# Substitutions in a minibinder against YtxJ

The target is the bacterial bacillithiol system redox-active protein YtxJ.

Target sequence: MNPIDLTERNLPENCYLFKHSTACPVSHGAAEEVKKGSFNLPLYWVNVIQQRDLSNWVAEKYQVKHESPQLILIKENKPVQVWNHREIYLENFTV

Starting binder: QVIDLVVGKTYTYSFESGTVLTYTISAVEDDPDKLRVDVIKVEGDNVTKNIVYLKKDGDKYYYAGYEYYKGEELQSSDEYDEPDEDDENSFN

Predicted complex (target, then binder):
């Protein structure tokens, strides 16, 4: 899977958005699980430490409480499912 | 796995990919409410370092800034003027 780095305040109507950081082993473990996944929508990545403004914009736009790590499934510009922390493992987000 | 924020502690995490993360907790001189966390990531031949600065407010730590290195070369850094009220620290 080829993730797309989020670089501006804009996301497609239908996508996955993954929040990650370098500050926590849980976040790295989640990132490794996400990389194993097969996604039928674009997968965007945002670093919550280095890209704090973009990370905060995501929480504001979709009204999803910020967590890290966090994976959000967005459909028709709405968050339809959210996985936080240790919920981010392959079997949990690919079915 | 929650890292305990104790000055002088070092934590090492190994992943299936072969990636190794090493965390080192240091005091910040002249600021008893701040901690420095050096995060060294080794992925094969690639070595990066993230220094994360934490500021204590009450019983929680908030991100106060960072420095990002590839090897010894600084790539980016920032310093946060105020805690973000929605900021969630992975170390709490």
């Amino acid at each position: 899977m080829n993730p797309i780095d989020l670089t501006e305040r804009n996301l497609p109507e239908n996508c996955y958005l993954f929040k990650h950081s370098t500050a926590c082993p849980v976040s790295h473990g989640a990132a490794e699980e996400v990389k194993k996944g097969s996604f039928n929508l674009p997968l965007y990545w945002v670093n919550v430490i280095q890209q704090r403004d973009l990370s905060n914009w995501v929480a504001e736009k979709y009204q999803v409480k910020h967590e890290s790590p966090q994976l959000i499934l967005i459909k028709e510009n709405k968050p339809v499912q959210v996985w936080n922390h240790r919920e981010i493992y392959l079997e949990n987000f690919t079915v | 796995q929650v890292i305990d924020l104790v000055v002088g502690k070092t934590y090492t995490y190994s992943f299936e990919s072969g990636t190794v993360l090493t965390y080192t907790i240091s005091a910040v001189e002249d600021d008893p409410d701040k901690l420095r966390v050096d995060v060294i990531k080794v992925e094969g031949d690639n070595v990066t370092k993230n220094i994360v600065y934490l500021k204590k407010d009450g019983d929680k730590y908030y991100y106060a800034g960072y420095e990002y290195y590839k090897g010894e070369e600084l790539q980016s850094s920032d310093e946060y003027d105020e805690p973000d009220e929605d900021d969630e620290n992975s170390f709490n």

All structures and effects on binding here are computational calls from a predicted interface, not measurements.

## Candidate 1: Y13->F and F15->L

It seems from the prediction that the Y13->F, F15->L variant binds more strongly than the starting design. Both positions lie on the binder's first strand. F13 sheds the tyrosine hydroxyl and still rests against target P25. L15 keeps target H28 and E32 but gives up the phenylalanine's reach to P25 and G29. Binder Y23 gains a hydrogen bond to the backbone of target A23.

A less polar ring beside proline and a smaller side chain against the target helix may both fit better, but their effects cannot be separated. This candidate becomes the current lead.

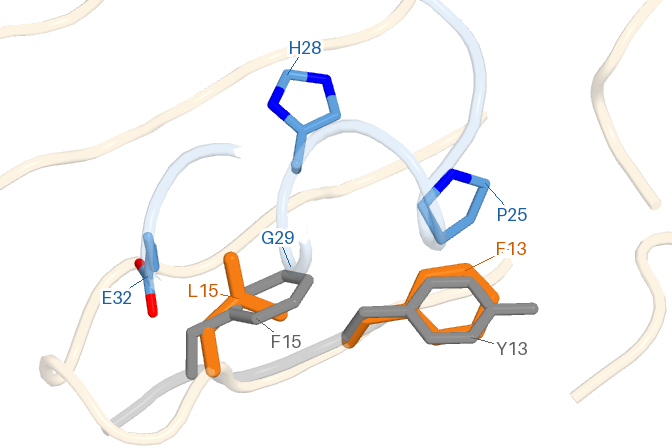
Y13->F and F15->L beside target P25, H28, G29 and E32, with old side chains gray, new ones orange and target residues blue. Throughout, dashed lines are the polar contacts of just the one model drawn; a bond that most other predictions lack is treated as absent in the text.

## Candidate 2: S14->T

Seemingly, the S14->T variant's predicted affinity is the same as the current lead's. Neither serine nor threonine holds a steady contact with the target. Side chains alternate faces along a strand, so binder position 14 probably points away while its neighbours do the work. S14 stays.

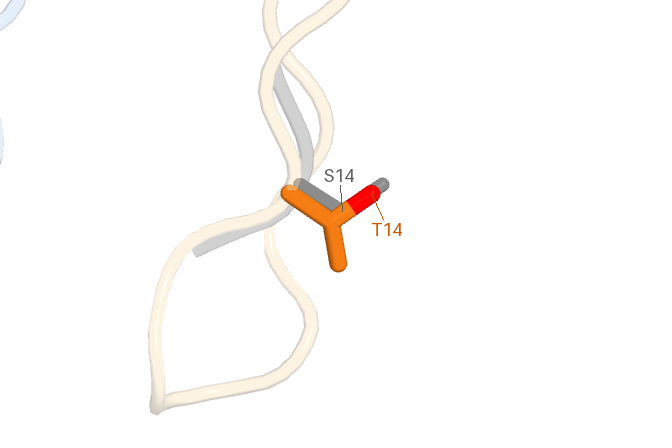
S14->T, with no target residue near enough to be drawn.

## Candidate 3: V52->L and Y63->W

The binder with V52->L and Y63->W is predicted to roughly match the current lead. On strand 4, the longer L52 adds target I49 to valine's contact with A23. On strand 5, W63 covers target A23 and I49, as tyrosine does. Elsewhere, binder E16 loses a salt bridge to target K36, along with an unfavorable approach to E33. This nonpolar patch appears to accept extra bulk without rewarding it, and neither substitution is kept.

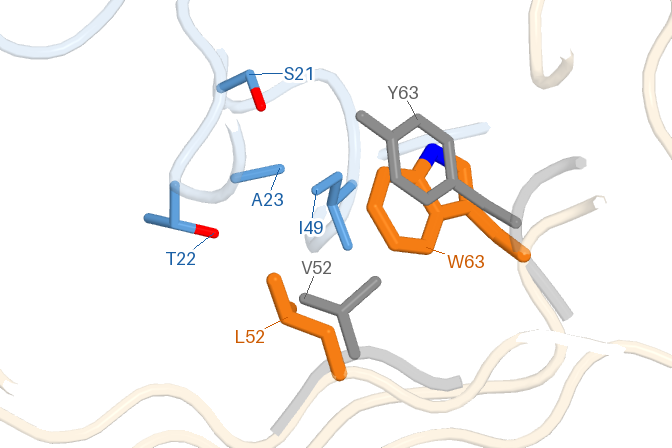
V52->L and Y63->W near target S21, T22, A23 and I49.

## Candidate 4: N50->L

Checked in silico, N50->L looks like a wash. The asparagine, on binder strand 4, hydrogen-bonds to target T22 and Q50. Leucine cannot make those bonds and instead lies against target T22, A23 and I49, while binder D84 loses its salt bridge to target R52. The added nonpolar contact plausibly offsets the lost polar interactions. The current lead retains N50.

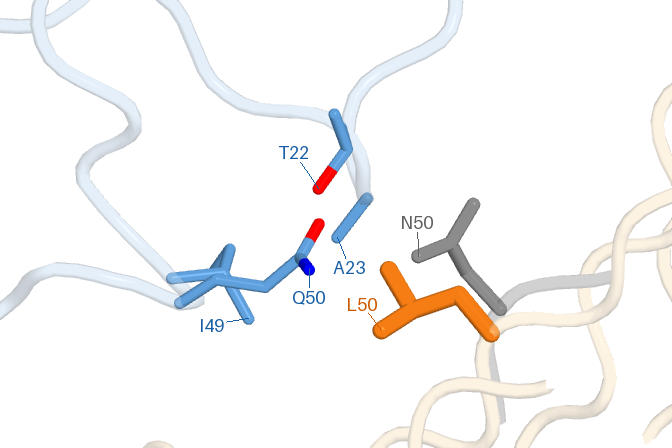
N50->L among target T22, A23, I49 and Q50.

## Candidate 5: P83->I and S90->N

Together, P83->I and S90->N make predicted binding stronger. Both sit in the binder's C-terminal loop. P83 only grazes target R52, and I83 has no lasting contact. N90 preserves serine's contact with target C24 and adds a hydrogen bond to the backbone of target S68. Binder D84, meanwhile, lets go of target R52 and N56.

The longer reach of the amide is an attractive explanation, but removing a proline could also reshape the loop. Both substitutions enter the current lead.

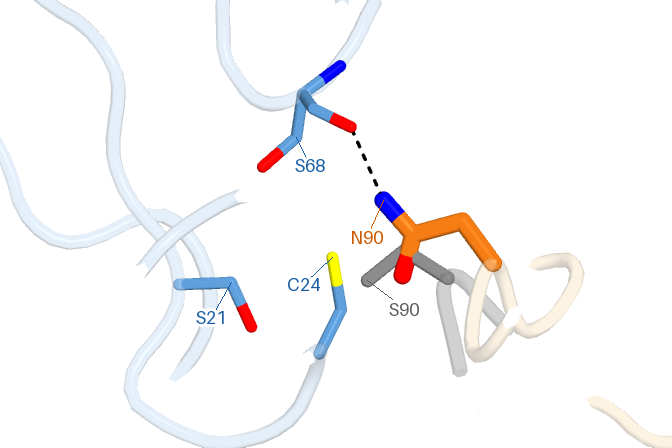
S90->N near target S21, C24 and S68.

## Candidate 6: I3->L and T19->V

With I3->L and T19->V, computed affinity for the target decreases. I3, near the binder's N-terminus, touches target P25, and leucine does not hold that contact. On strand 2, V19 just skims target E32, as threonine does. Isoleucine's branching may suit the proline better, though losing a hydroxyl near a glutamate could also matter. Both substitutions are dropped.

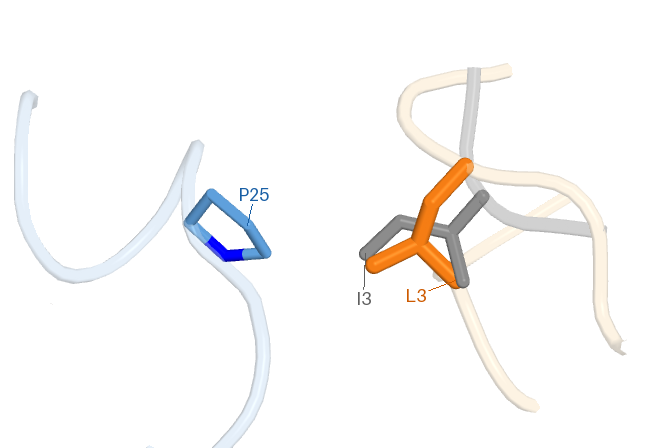
I3->L beside target P25.

## Candidate 7: Y80->S

It seems that the Y80->S variant binds far less strongly than the current lead in the prediction. Binder Y80, in the C-terminal loop, hydrogen-bonds to the backbone of target I49 and lies against R52. Serine does neither, and the backbone of binder E82 also loses its hydrogen bond to target R52.

Serine still has a hydroxyl, so the likely missing ingredient is the ring, which carries that group out to the target and offers arginine a flat surface. Y80 stays.

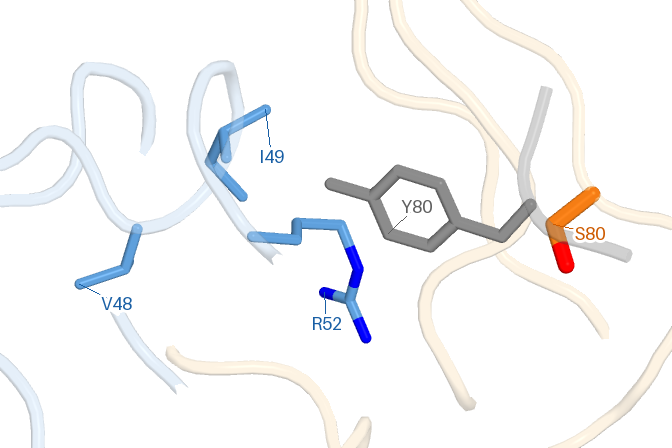
Y80->S near target V48, I49 and R52.

## Candidate 8: F13->L and V39->S

Seemingly, the F13->L, V39->S variant's modelled affinity is lower than the current lead's. Binder L13 still meets target P25, and position 39 on strand 3 remains at the fringe of target T22 and A23. Binder N50 trades its hydrogen bond to target Q50 for one to T22, and binder Y63 slips off target A23.

Proline may prefer an aromatic partner, or serine may support the binder's sheet less well than valine. The direct contacts do not decide between these, and the pair is set aside.

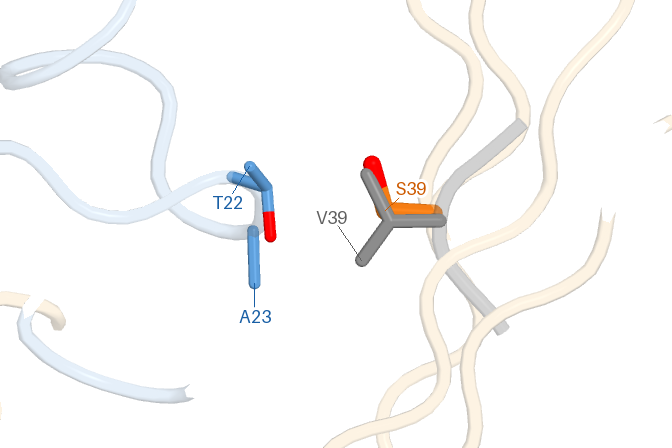
V39->S near target T22 and A23.

## Candidate 9: Y63->L and Y80->E

The binder with Y63->L and Y80->E is predicted to underperform the current lead by a wide margin. L63 keeps target I49 but exchanges A23 for R52. E80 finds no steady partner, although its charge might be expected to suit that arginine. Binder N50 and Y68 also lose their interactions with target Q50.

Since replacing Y80 alone is already very costly, its loss could explain much of this result, leaving the share of L63 unclear. Both tyrosines are retained.

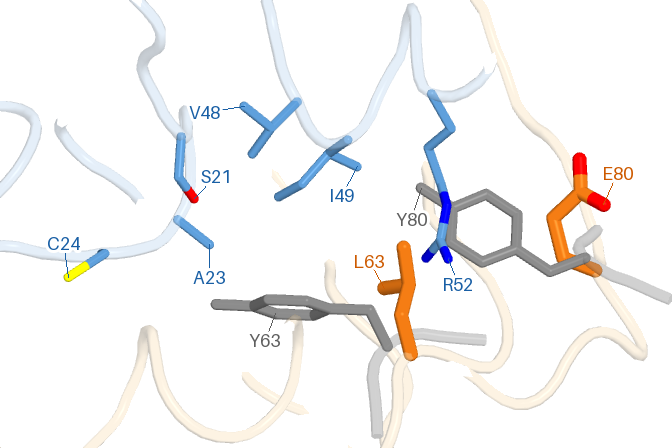
Y63->L and Y80->E around target A23, V48, I49 and R52.

## Candidate 10: F13->N and D86->E

Checked in silico, F13->N with D86->E looks like a major downgrade. The small, polar N13 loses target P25, and binder Y23 disengages from target A23. In the C-terminal loop, E86 keeps aspartate's contact with target H66 and adds a hydrogen bond to its backbone.

The visible losses point toward position 13, where nonpolar cover for the proline seems important, though E86 is not cleared. Neither substitution is carried forward.

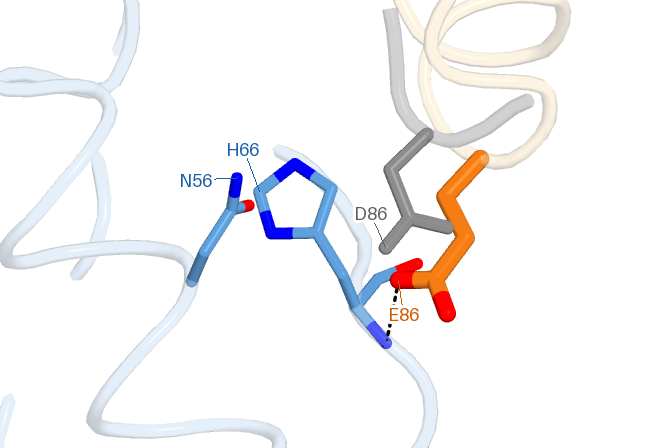
D86->E near target N56 and H66.

## Candidate 11: Y66->Q and Y68->A

Y66->Q and Y68->A together make predicted binding much weaker. In the current lead, these strand 5 tyrosines form a broad surface, with Y66 against target I49 and Q50, and Y68 against Q50. The variant cannot be placed reliably on the target, so its contacts are unknown. Removing both rings probably strips away a surface needed for docking. The current lead is unchanged.

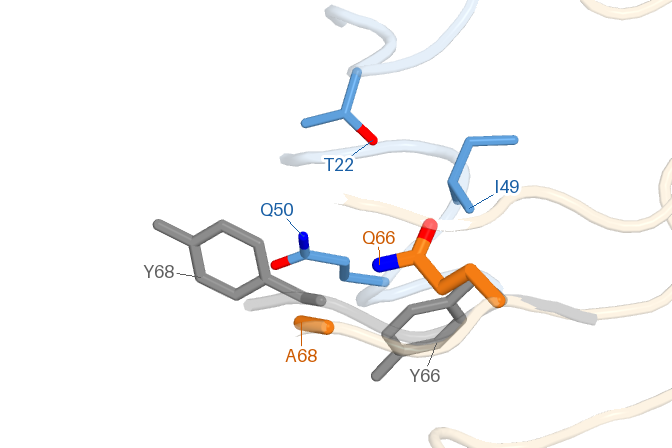
Y66->Q and Y68->A near target T22, I49 and Q50, with the variant laid onto the earlier design's pose.

## Candidate 12: L15->I and D87->E

With L15->I and D87->E, the variant's predicted affinity decreases. Binder I15 still touches target E32 but loses H28. In the loop, E87 reproduces aspartate's contact and salt bridge with target R52. Isoleucine branches closer to the backbone than leucine and may fall short of the histidine, which makes it the likelier, though unproven, cause. L15 and D87 remain.

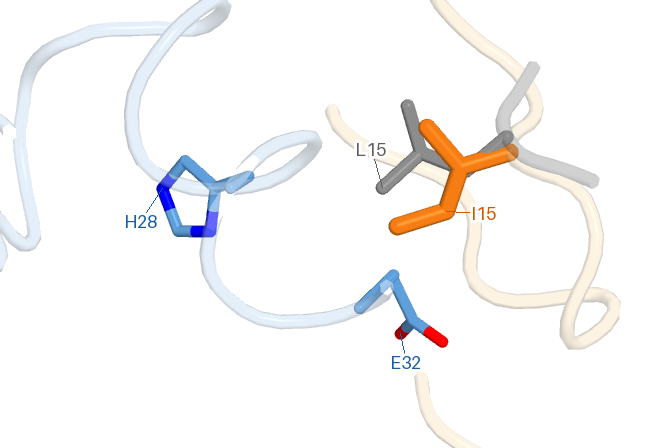
L15->I beside target H28 and E32.

## Candidate 13: N90->Y

It seems that the N90->Y variant's predicted binding is far weaker than the current lead's. Tyrosine leans on target S68 but forfeits both the hydrogen bond to its backbone and the contact with target C24. With serine and asparagine each able to sit against C24, this binder position appears to suit a compact polar side chain better than a large ring. N90 stays.

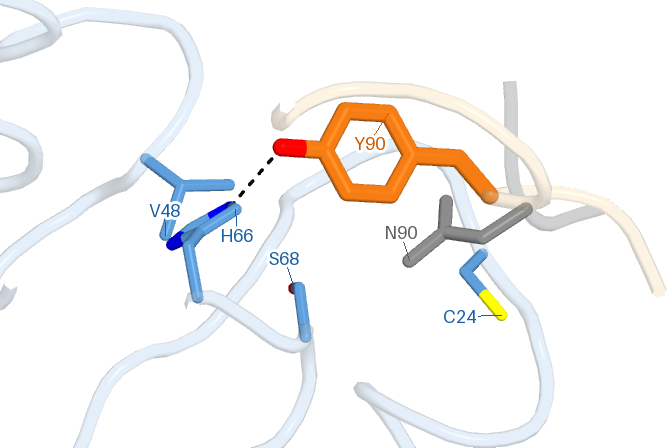
N90->Y among target C24, V48, H66 and S68.

## Candidate 14: D86->N

Seemingly, the D86->N variant's computed affinity is higher than the current lead's. Binder N86 maintains the contact with target H66 and adds a hydrogen bond to target N56. The backbone of binder D81 also gains a hydrogen bond to target R52.

The substitution preserves size while replacing a carboxylate with an amide that can donate hydrogen bonds. Removing a charge from this very acidic loop may also help it settle against the target. N86 joins the current lead.

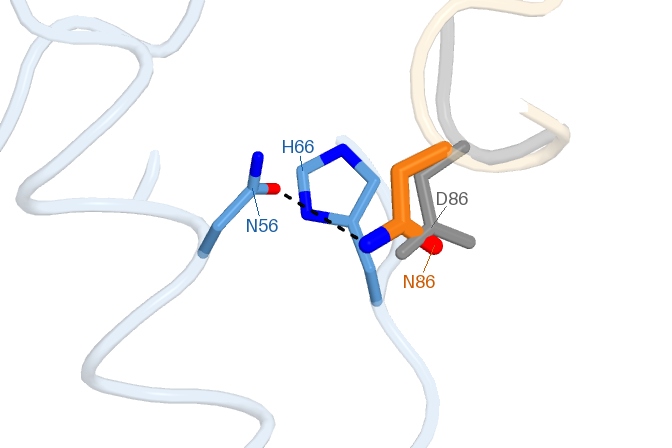
D86->N beside target N56 and H66.

## Candidate 15: Y66->T and N92->E

The binder with Y66->T and N92->E falls far short of the current lead in the prediction. T66 still touches target I49 and Q50, but with a much smaller side chain. At the binder's C-terminus, N92 brushes target R86, whereas E92 makes no stable contact despite its complementary charge. Binder D81 loses its backbone bond to target R52.

Thinner cover over target I49 and Q50 is a plausible cause, although the contacts change little for so large a drop. Both substitutions are discarded.

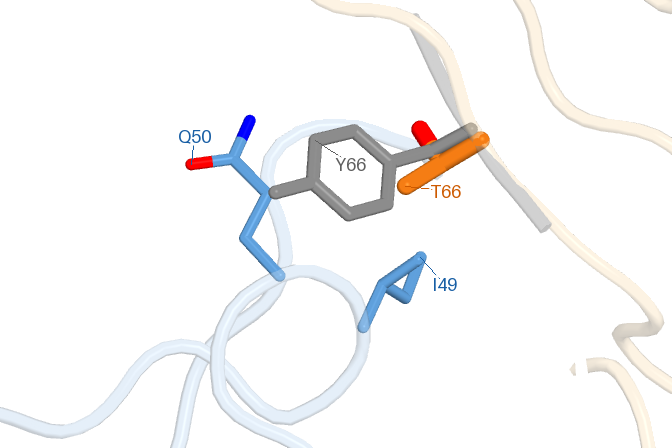
Y66->T beside target I49 and Q50.

## Candidate 16: Y63->F and Y66->Q

Checked in silico, Y63->F with Y66->Q looks like a steep downgrade. Binder F63 holds target I49 but loses A23, while Q66 still reaches target I49 and Q50. The binder's loop also loosens, as D81 and E82 lose their backbone bonds to target R52 and N90 leaves target C24.

Touching the same target residues does not appear to replace the breadth of a ring at position 66, though the missing hydroxyl at 63 may contribute. The current lead keeps both tyrosines.

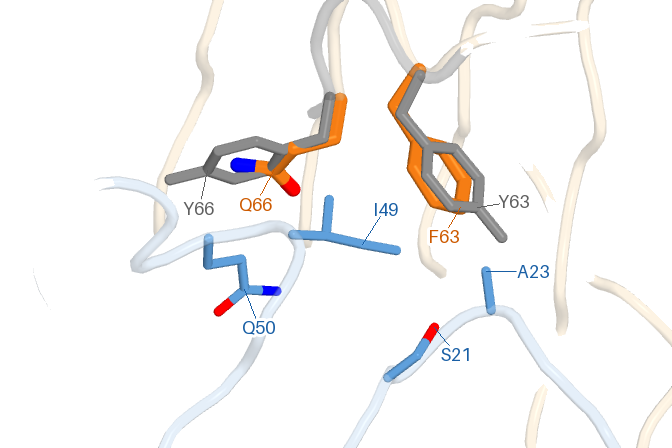
Y63->F and Y66->Q near target S21, A23, I49 and Q50.

## Candidate 17: Y66->T and N86->Q

Y66->T combined with N86->Q makes modelled binding much weaker. Binder T66 now touches only target I49. The longer Q86 stays on target H66 but misses the hydrogen bond to N56. Binder D84 gains a salt bridge to target R52, while D81 and E82 lose their backbone bonds to it.

Every candidate lacking Y66 so far fares very poorly, which implicates that ring, although each also carries another substitution. This pair is not kept.

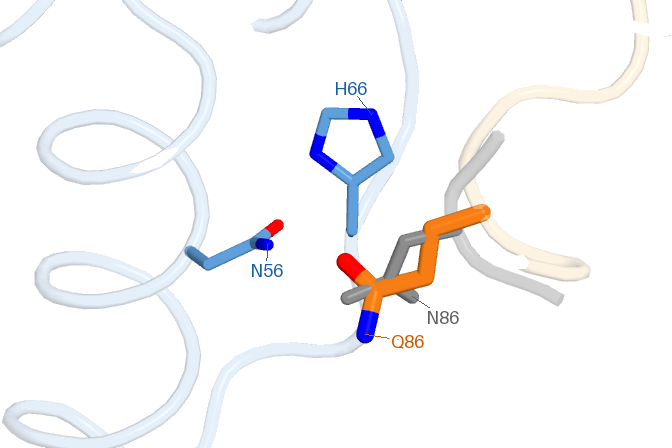
N86->Q near target N56 and H66.

## Candidate 18: N86->P

The N86->P variant's predicted affinity decreases. Proline loses the hydrogen bond to target N56 and the contact with H66, and only just reaches R52. Binder D87 picks up a hydrogen bond to target H66, but D81 and E82 lose their backbone bonds to R52. Proline lacks the amide side chain and constrains the backbone, so it probably both removes an anchor and bends the loop. N86 stays.

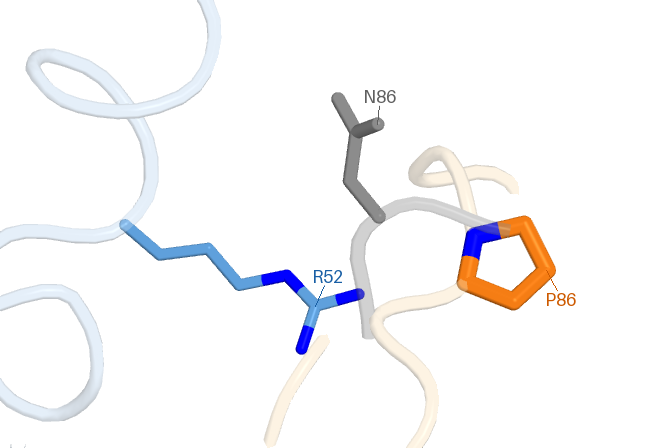
N86->P near target R52, with the old binder laid onto the new pose.

## The resulting design

Candidate 14 is the best overall, carrying Y13->F, F15->L, P83->I, D86->N and S90->N. Its interface is confidently modelled, and it is predicted to bind far more strongly than the starting design.

Final binder: QVIDLVVGKTYTFSLESGTVLTYTISAVEDDPDKLRVDVIKVEGDNVTKNIVYLKKDGDKYYYAGYEYYKGEELQSSDEYDEIDENDENNFN

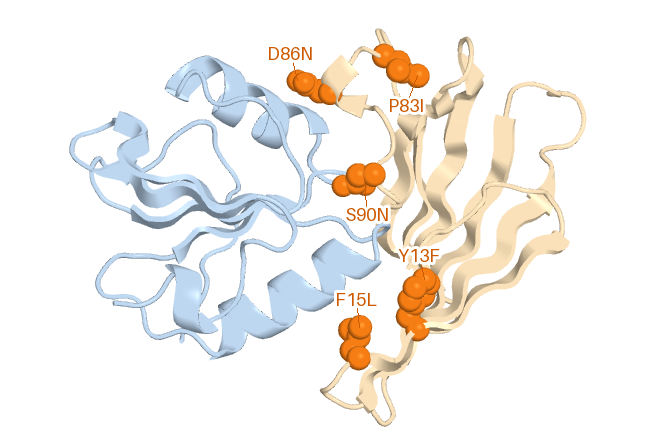
The whole final complex, with the target pale blue, the binder pale orange and side chains that differ from the start as orange spheres.

## What the target wants

Along the target helix, the predictions favor nonpolar cover: binder I3 and F13 over target P25, and L15 against target H28 and E32. Around target A23, I49 and Q50, they favor the broad aromatic surface of binder Y63, Y66 and Y68. These preferences come from paired substitutions, so individual contributions remain uncertain. Binder position 50 accepts asparagine or leucine, and extra bulk at 52 and 63 brings no predicted gain.

The clearest evidence comes from the binder's C-terminal loop. The predictions favor tyrosine at 80, reaching the backbone of target I49 and lying against R52. They also favor asparagine at 86 and 90, hydrogen-bonding to target N56 and the backbone of target S68, respectively.

They argue against shrinking the interface aromatics at binder positions 13, 66 and 80, placing a large ring at 90 or proline at 86, and adding an acidic residue simply because a target arginine is nearby.